How can a small helical protein hold on to a surface where charged loops lie beside aromatic and aliphatic side chains? Burying a charge costs it its water, so the binder must cover the greasy parts while leaving polar groups with partners. The target is a helix-turn-helix transcriptional regulator from Paenibacillus sp. 481, and the binder is an 86-residue minibinder. All structures and binding effects here are computed, not measured.

Target sequence: MIEPRNWLIRCRGSRTQIEVAQLSLIQRSSYSNIERGRRDPSVSVAKRIGQALGFQWQRFFEGSDAIDCDRVEAVLTRDKHSRLTNTTISL

Starting binder: DDPLFGPNSPAGIILKLFIRYIIRLGKAILASGKASEDERDIAEGHIEELEKFLNDPDKTAQDRRDAVYSAGYAFSKLLAIYRRIQ

Predicted complex (target, then binder):
């Protein structure tokens, strides 16, 4: 089920979607679709929106259905894949 | 030598294979005919972005680290859609 990103709507506050799109260097329609939950942003776009509105871009990838990072990491690594972040000190 | 960022590192190969699997999951959702229009748009967006990542010749170490976050989320999202349409 597709649900709006209410946390993002709250972060936007009194700014218009046009203003946030301009600050984020994306099209207004792209921002609107992201805010409505119809699309997920690229990492690049997530970083620009997070910088414009003052939140960490990873927020977009934690999901509104409360899927925690441990569950996603476990699925990625059904055995060993999650160690990418633990074995790379310079990443 | 960086085990995660060598051109042929095992971890880099595993990340690539995982992303390819996620793309296949997204394409299976689209082929099912059971996804809603919004679910199709989500799957198409993730496929597009993951393919752009795989085809980017200038990926940095940080790009791969970021891809772990976004690919994990894409997998979780597409898996939820897949279970819903079963």
């Amino acid at each position: 089920m597709i649900e709006p990103r209410n946390w993002l709507i709250r972060c936007r506050g009194s700014r218009t979607q046009i203003e946030v799109a301009q600050l984020s260097l994306i099209q207004r329609s792209s921002y609107s679709n992201i805010e409505r939950g119809r699309r997920d942003p690229s990492v690049s776009v997530a970083k620009r929106i997070g910088q414009a509105l003052g939140f960490q871009w990873q927020r977009f990838f934690e999901g509104s259905d409360a899927i925690d990072c441990d569950r996603v990491e476990a699925v990625l690594t059904r055995d060993k894949h999650s160690r990418l972040t633990n074995t790379t000190i310079s990443l | 030598d960086d085990p995660l960022f060598g051109p042929n590192s095992p971890a880099g190969i595993i990340l690539k294979l995982f992303i390819r699997y996620i793309i296949r999951l997204g394409k299976a959702i689209l082929a099912s005919g059971k996804a809603s229009e919004d679910e199709r748009d989500i799957a198409e967006g993730h496929i597009e972005e993951l393919e752009k990542f795989l085809n980017d010749p200038d990926k940095t170490a940080q790009d791969r680290r970021d891809a772990v976050y976004s690919a994990g989320y894409a997998f979780s999202k597409l898996l939820a859609i897949y279970r819903r349409i079963q």

Each round mutates the binder and compares it with the reference, the best design so far.

## Round 1: Tyr73

Problem: Judge the Tyr73→Phe variant: does predicted binding drop?

Solution: No, it holds steady. On helix 3, Phe still lies against target Asp40 and Phe61, though the binder moves and contact with target Gly63 goes. The hydroxyl seems dispensable at this stage. The reference stays.

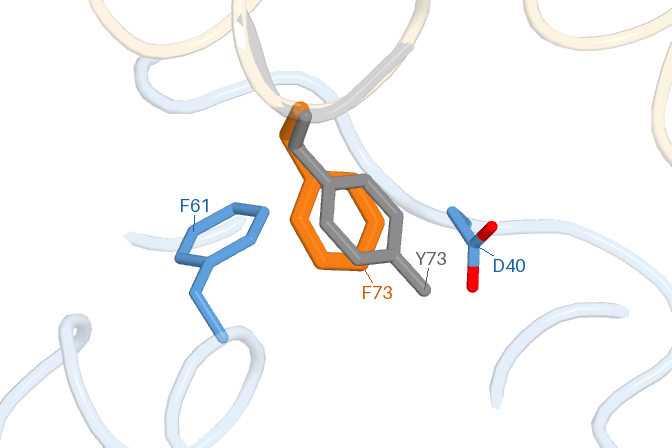
Tyr73→Phe beside target Asp40 and Phe61, with the old side chain gray, the new one orange and target residues blue. The close-ups each come from a single predicted structure, whose polar contacts are dashed; a bond that most other predictions lack is treated as absent in the text.

## Round 2: Ile42

Problem: Assume Ile42→Phe is introduced. Is binding predicted to drop?

Solution: Yes, it is. Ile42, on helix 2, rests against target Ile2, and the variant has no reliable modelled placement. A rigid ring may fit poorly here. The reference stays.

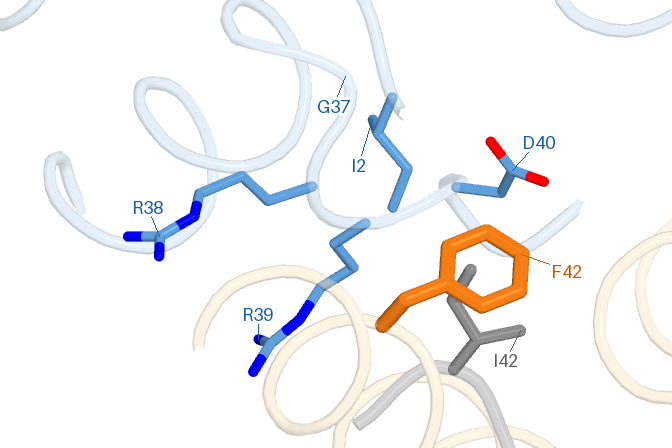
Ile42→Phe with target Ile2 and Gly37 through Asp40.

## Round 3: Ile14 and Asp66

Problem: Does Ile14→Val/Asp66→Ala make the modelled association less stable?

Solution: Yes, and the docking becomes uncertain. Ile14, on helix 1, has no steady target contact, whereas Asp66, on helix 3, touches target Val43 and Trp57 and forms a salt bridge with Lys47. Losing that charge is a plausible cause, but the mutations are not separated. Neither is kept.

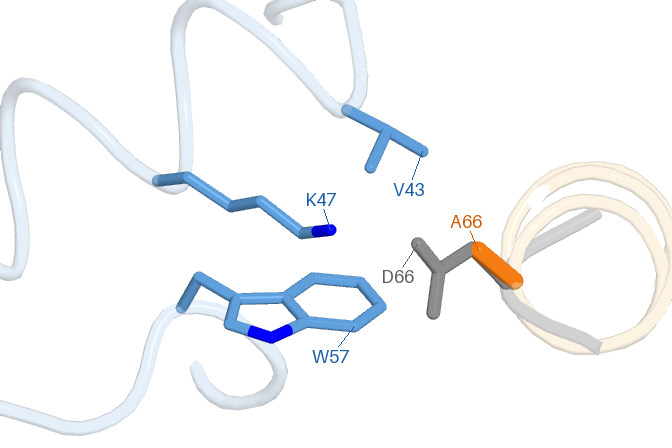
Asp66→Ala overlaid on the earlier pose, with target Val43, Lys47 and Trp57.

## Round 4: Ile14

Problem: Is the Ile14→Leu variant predicted to bind worse than the reference?

Solution: No, far better, and it becomes the reference. Neither side chain steadily touches the target, so direct contacts do not explain the gain. The binder does reposition, and leucine, which favors helices, may act through the binder's own fold.

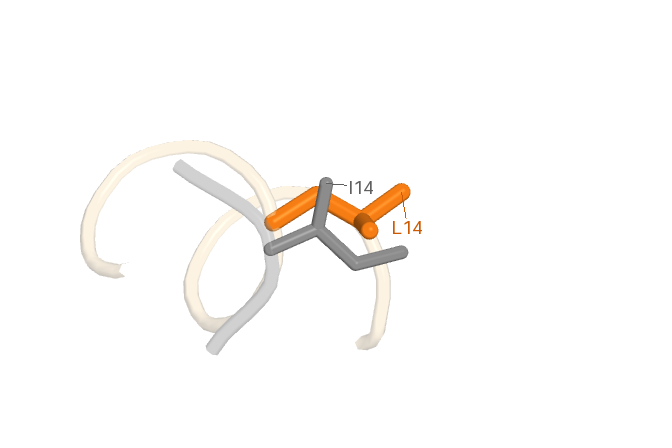
Ile14→Leu, with no target residue close enough to draw.

## Round 5: Tyr69

Problem: Is the Tyr69→Phe variant expected to bind worse?

Solution: Yes, worse. Tyr69, on helix 3, lies against target Trp57, Gln58 and Phe61. In a shifted complex, Phe trades Gln58 for target Val43 and Cys69. Binder Glu48 gains a salt bridge to target Arg39, but binder Asp66 and Ser70 lose their respective contacts with Trp57 and Phe61. The hydroxyl may help seat the ring. The reference stays.

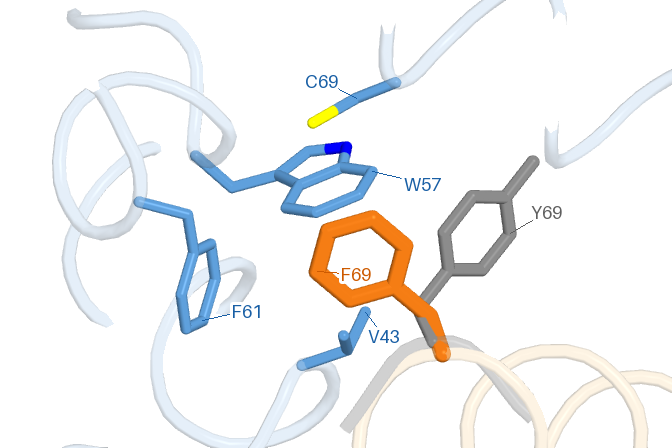
Tyr69→Phe with target Val43, Trp57, Phe61 and Cys69.

## Round 6: Arg84

Problem: Does Arg84→Glu help or hurt predicted binding?

Solution: Neither. Arg84, near the end of helix 3, touches target Met1, while Glu finds no steady partner as the binder shifts. Tolerance of a charge reversal suggests a peripheral position. The reference stays.

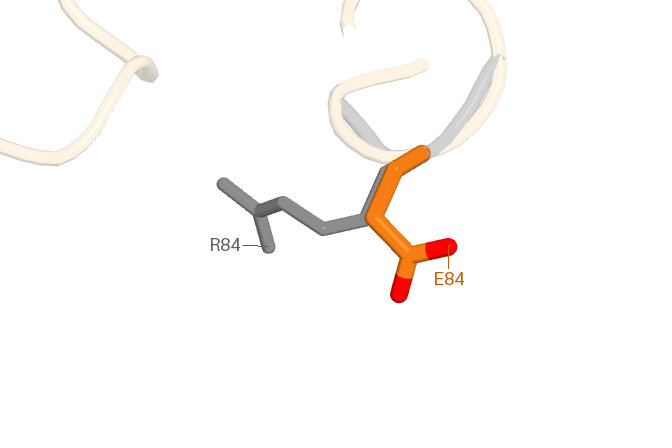
Arg84→Glu, with no target residue near enough to show.

## Round 7: Lys77

Problem: Judge the Lys77→Arg variant: does predicted binding drop?

Solution: No, it climbs, and this becomes the reference. In an adjusted pose, Arg keeps this helix 3 position's salt bridge with target Asp40 and adds a hydrogen bond to the target's Gly37 backbone. Its broad guanidinium group can serve both partners, which apparently outweighs the nearby positive charge of target Arg5.

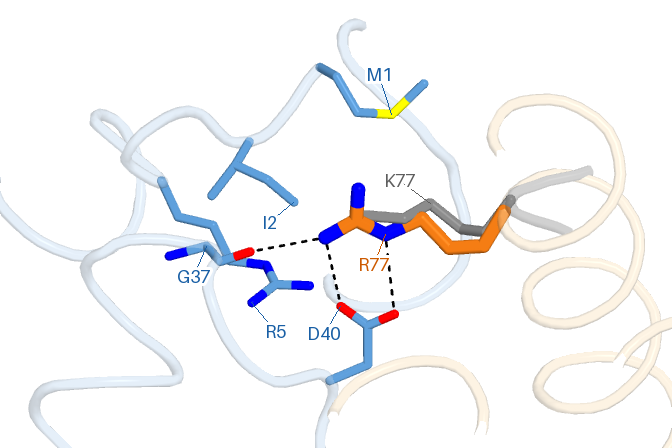
Lys77→Arg with target Met1, Ile2, Arg5, Gly37 and Asp40.

## Round 8: Ser70 and Ile81

Problem: Assume Ser70→Ala/Ile81→Leu is introduced. Is binding predicted to drop?

Solution: Yes, it is. Both sit on helix 3. Ser70 nestles against target Phe61, whereas Ala only grazes Phe61 and Val43 in the altered pose. Leu81 loses isoleucine's faint contact with target Met1. Either loosening could be responsible, and neither mutation is kept.

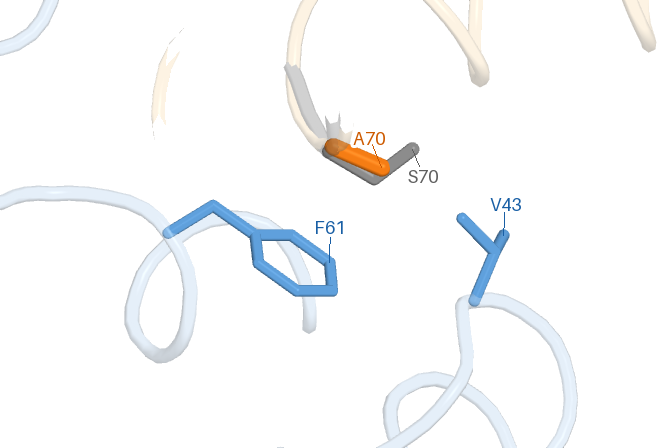
Ser70→Ala with target Val43 and Phe61.

## Round 9: Ala80

Problem: Does Ala80→Leu make the modelled association less stable?

Solution: No, stability is about the same. Ala80, on helix 3, sits against target Met1, which the larger Leu merely brushes. Extra bulk seems to find no pocket to fill. The reference stays.

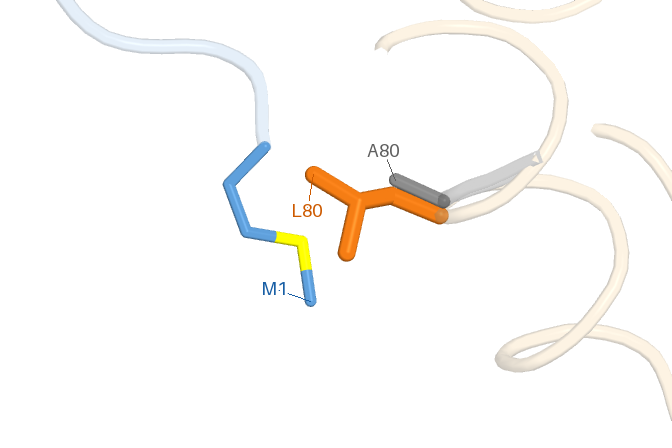
Ala80→Leu beside target Met1.

## Round 10: Ile42

Problem: Is the Ile42→His variant predicted to bind worse than the reference?

Solution: Yes, far worse. Ile42 now leans on target Arg38. His keeps that contact, reaches target Ile2 and hydrogen-bonds to the Gly37 and Arg38 backbone, while binder Asp41 pairs with Arg38. However, binder Tyr73 and Arg77 lose their respective hydrogen bonds to target Arg5 and Gly37, and binder Asp38 no longer nestles against Arg38. The ring appears to disrupt more than it adds. The reference stays.

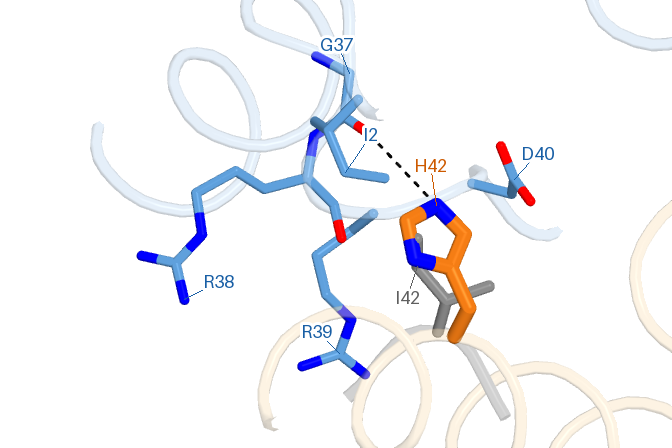
Ile42→His with target Ile2 and Gly37 through Asp40.

## Round 11: Asp38 and Asp66

Problem: Is the Asp38→Ser/Asp66→Ser variant expected to bind worse?

Solution: Yes, far worse, with no dependable docking. Asp38, on helix 2, touches target Ile2 and forms a salt bridge with Arg38, while Asp66 pairs with target Lys47. Neutral serine can replace neither charge, though each mutation's share of the loss is unknown. The reference stays.

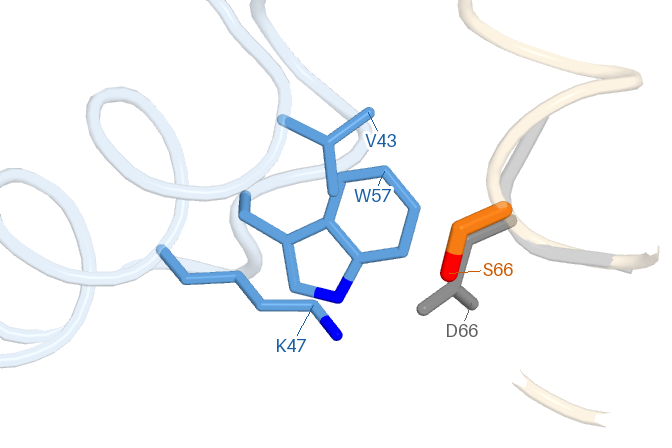
Asp66→Ser overlaid on the earlier pose, with target Val43, Lys47 and Trp57.

## Round 12: Asp66

Problem: Does Asp66→Asn help or hurt predicted binding?

Solution: It hurts greatly, leaving the binder's placement uncertain. Asn has nearly the shape of Asp and could in principle still touch target Val43 and Trp57, but it cannot form the salt bridge with Lys47. This points to the charge itself, consistent with the Ala and Ser variants. The reference stays.

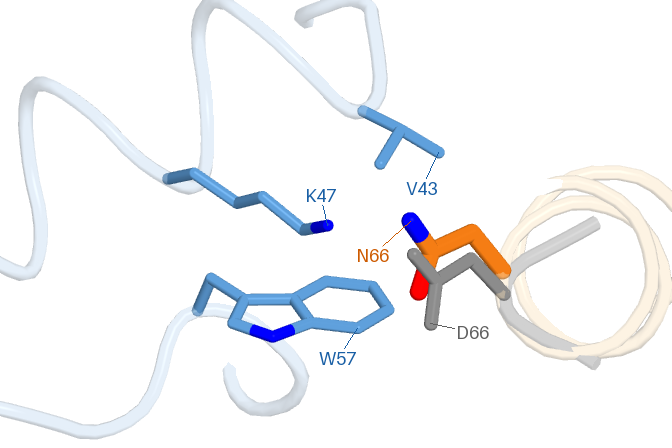
Asp66→Asn overlaid on the earlier pose, with target Val43, Lys47 and Trp57.

## Round 13: Tyr69

Problem: Judge the Tyr69→Asn variant: does predicted binding drop?

Solution: Yes, steeply. The binder shifts, and the short amide touches target Trp57 but no longer Gln58 or Phe61. Since Phe costs less, this patch probably wants a broad ring as well as the hydroxyl. The reference stays.

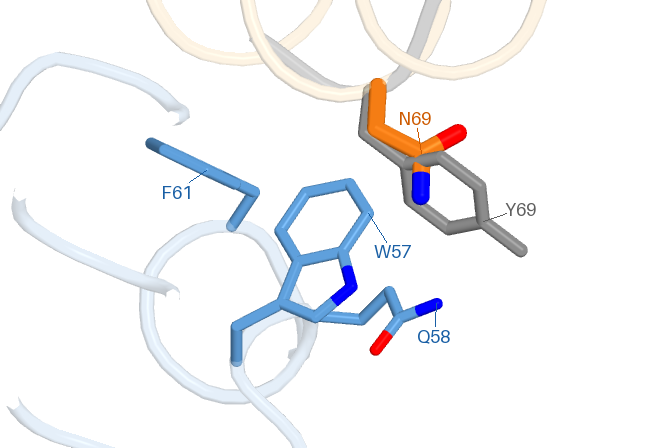
Tyr69→Asn with target Trp57, Gln58 and Phe61.

## Round 14: Ser70

Problem: Assume Ser70→Phe is introduced. Is binding predicted to drop?

Solution: Yes, sharply. Phe adds target Val43 to serine's contact with Phe61, but the binder is displaced. The space probably suits a small residue, with a ring wedging the surfaces out of their fit. The reference stays.

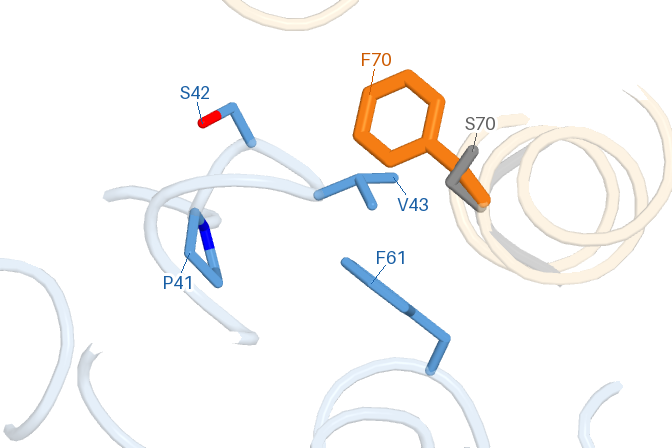
Ser70→Phe with target Pro41, Ser42, Val43 and Phe61.

## Round 15: Asp41 and Gly72

Problem: Does Asp41→Ala/Gly72→Ile make the modelled association less stable?

Solution: No, it becomes more stable, and both mutations enter the reference. Asp41, on helix 2, has no steady partner by this stage, whereas Ala settles against target Arg39. Binder Asp38 gains a salt bridge with Arg39, and binder Tyr73 a hydrogen bond to target Asp40. Position 72 makes no steady target contact either way, though replacing flexible glycine may stiffen helix 3. Neither mutation can be credited alone.

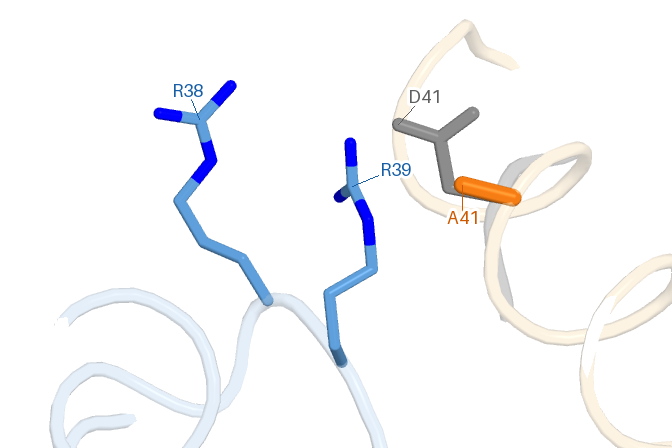
Asp41→Ala with target Arg38 and Arg39.

## Round 16: Ile42

Problem: Is the Ile42→Gln variant predicted to bind worse than the reference?

Solution: Yes, far worse, and no convincing complex emerges. Gln puts a polar amide where Ile rests on target Arg38. Together with Phe and His, this suggests a need for a side chain both compact and nonpolar. The reference stays.

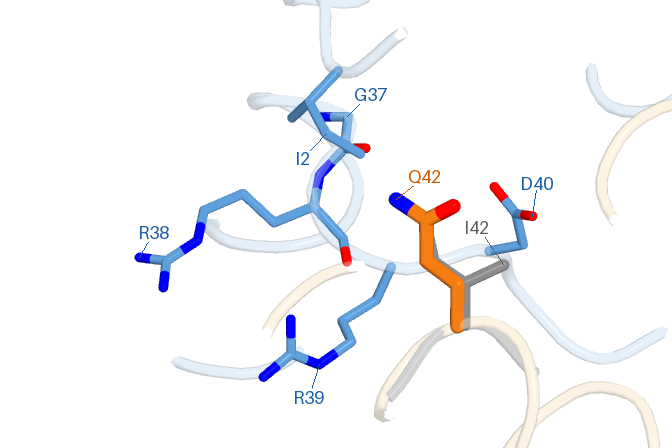
Ile42→Gln overlaid on the earlier pose, with target Ile2 and Gly37 through Asp40.

## Round 17: Tyr69

Problem: Is Tyr69→Phe, made in the current reference, expected to bind worse?

Solution: Yes, worse again. Phe keeps target Trp57 and Gln58 but leaves Phe61 as the binder moves. Binder Ile72 reaches target Ile67, yet binder Tyr73 and Arg77 lose their respective hydrogen bonds to target Asp40 and the Met1 backbone. Once more, the hydroxyl seems to help position the binder. The reference stays.

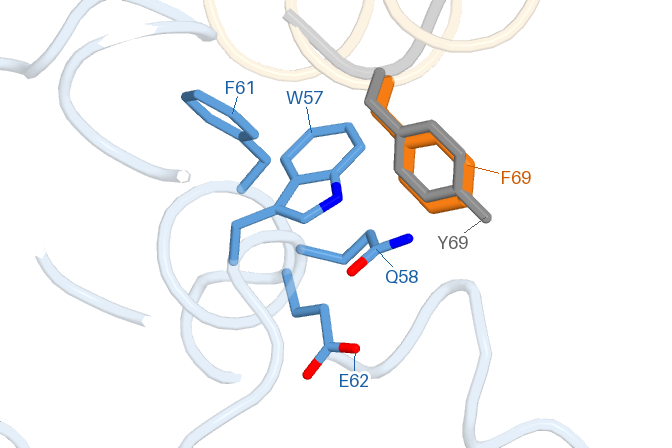
Tyr69→Phe with target Trp57, Gln58, Phe61 and Glu62.

## What the target wants

The best design carries Ile14→Leu/Asp41→Ala/Gly72→Ile/Lys77→Arg. It is predicted to bind far better than the start, through a confidently modelled interface.

Final binder: DDPLFGPNSPAGILLKLFIRYIIRLGKAILASGKASEDERAIAEGHIEELEKFLNDPDKTAQDRRDAVYSAIYAFSRLLAIYRRIQ

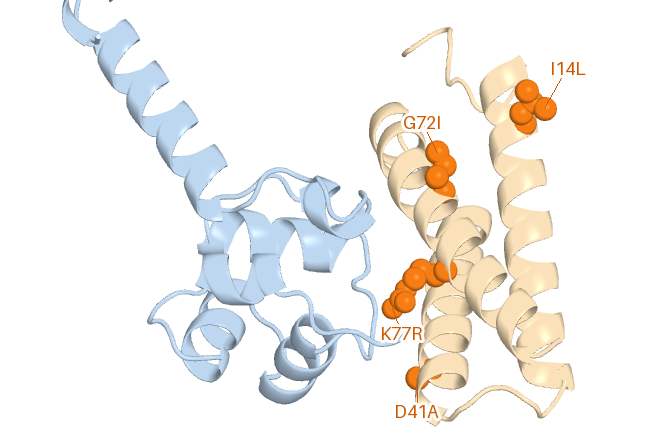
The final complex, with the target pale blue, the binder pale orange and side chains changed from the start as orange spheres.

On binder helix 3, the predictions favor a negative charge at 66 facing target Lys47, tyrosine at 69 across target Trp57, Gln58 and Phe61, and a small residue such as serine at 70. They prefer arginine at 77, reaching target Asp40 and nearby backbone. Binder Tyr73 covers target Asp40 and Phe61, and its hydroxyl, dispensable early, ends up bonded to target Arg5 and Asp40.

On helix 2, they favor compact, nonpolar isoleucine at 42 against target Arg38. Binder Asp38 pairs with target Arg38 and Arg39, though it is never mutated alone. Binder His46 and Glu49 hydrogen-bond to target Asp40 and the Val43 backbone, respectively, but go untested. Leu14 is favored despite lacking steady target contact, and Ala41 with Ile72 as a pair, while the changes at 80 and 84 make little difference.

The predictions argue against neutralizing Asp66, trimming Tyr69, enlarging Ser70 to a ring, or putting aromatic or polar groups at 42, even where the new side chain gains contacts of its own.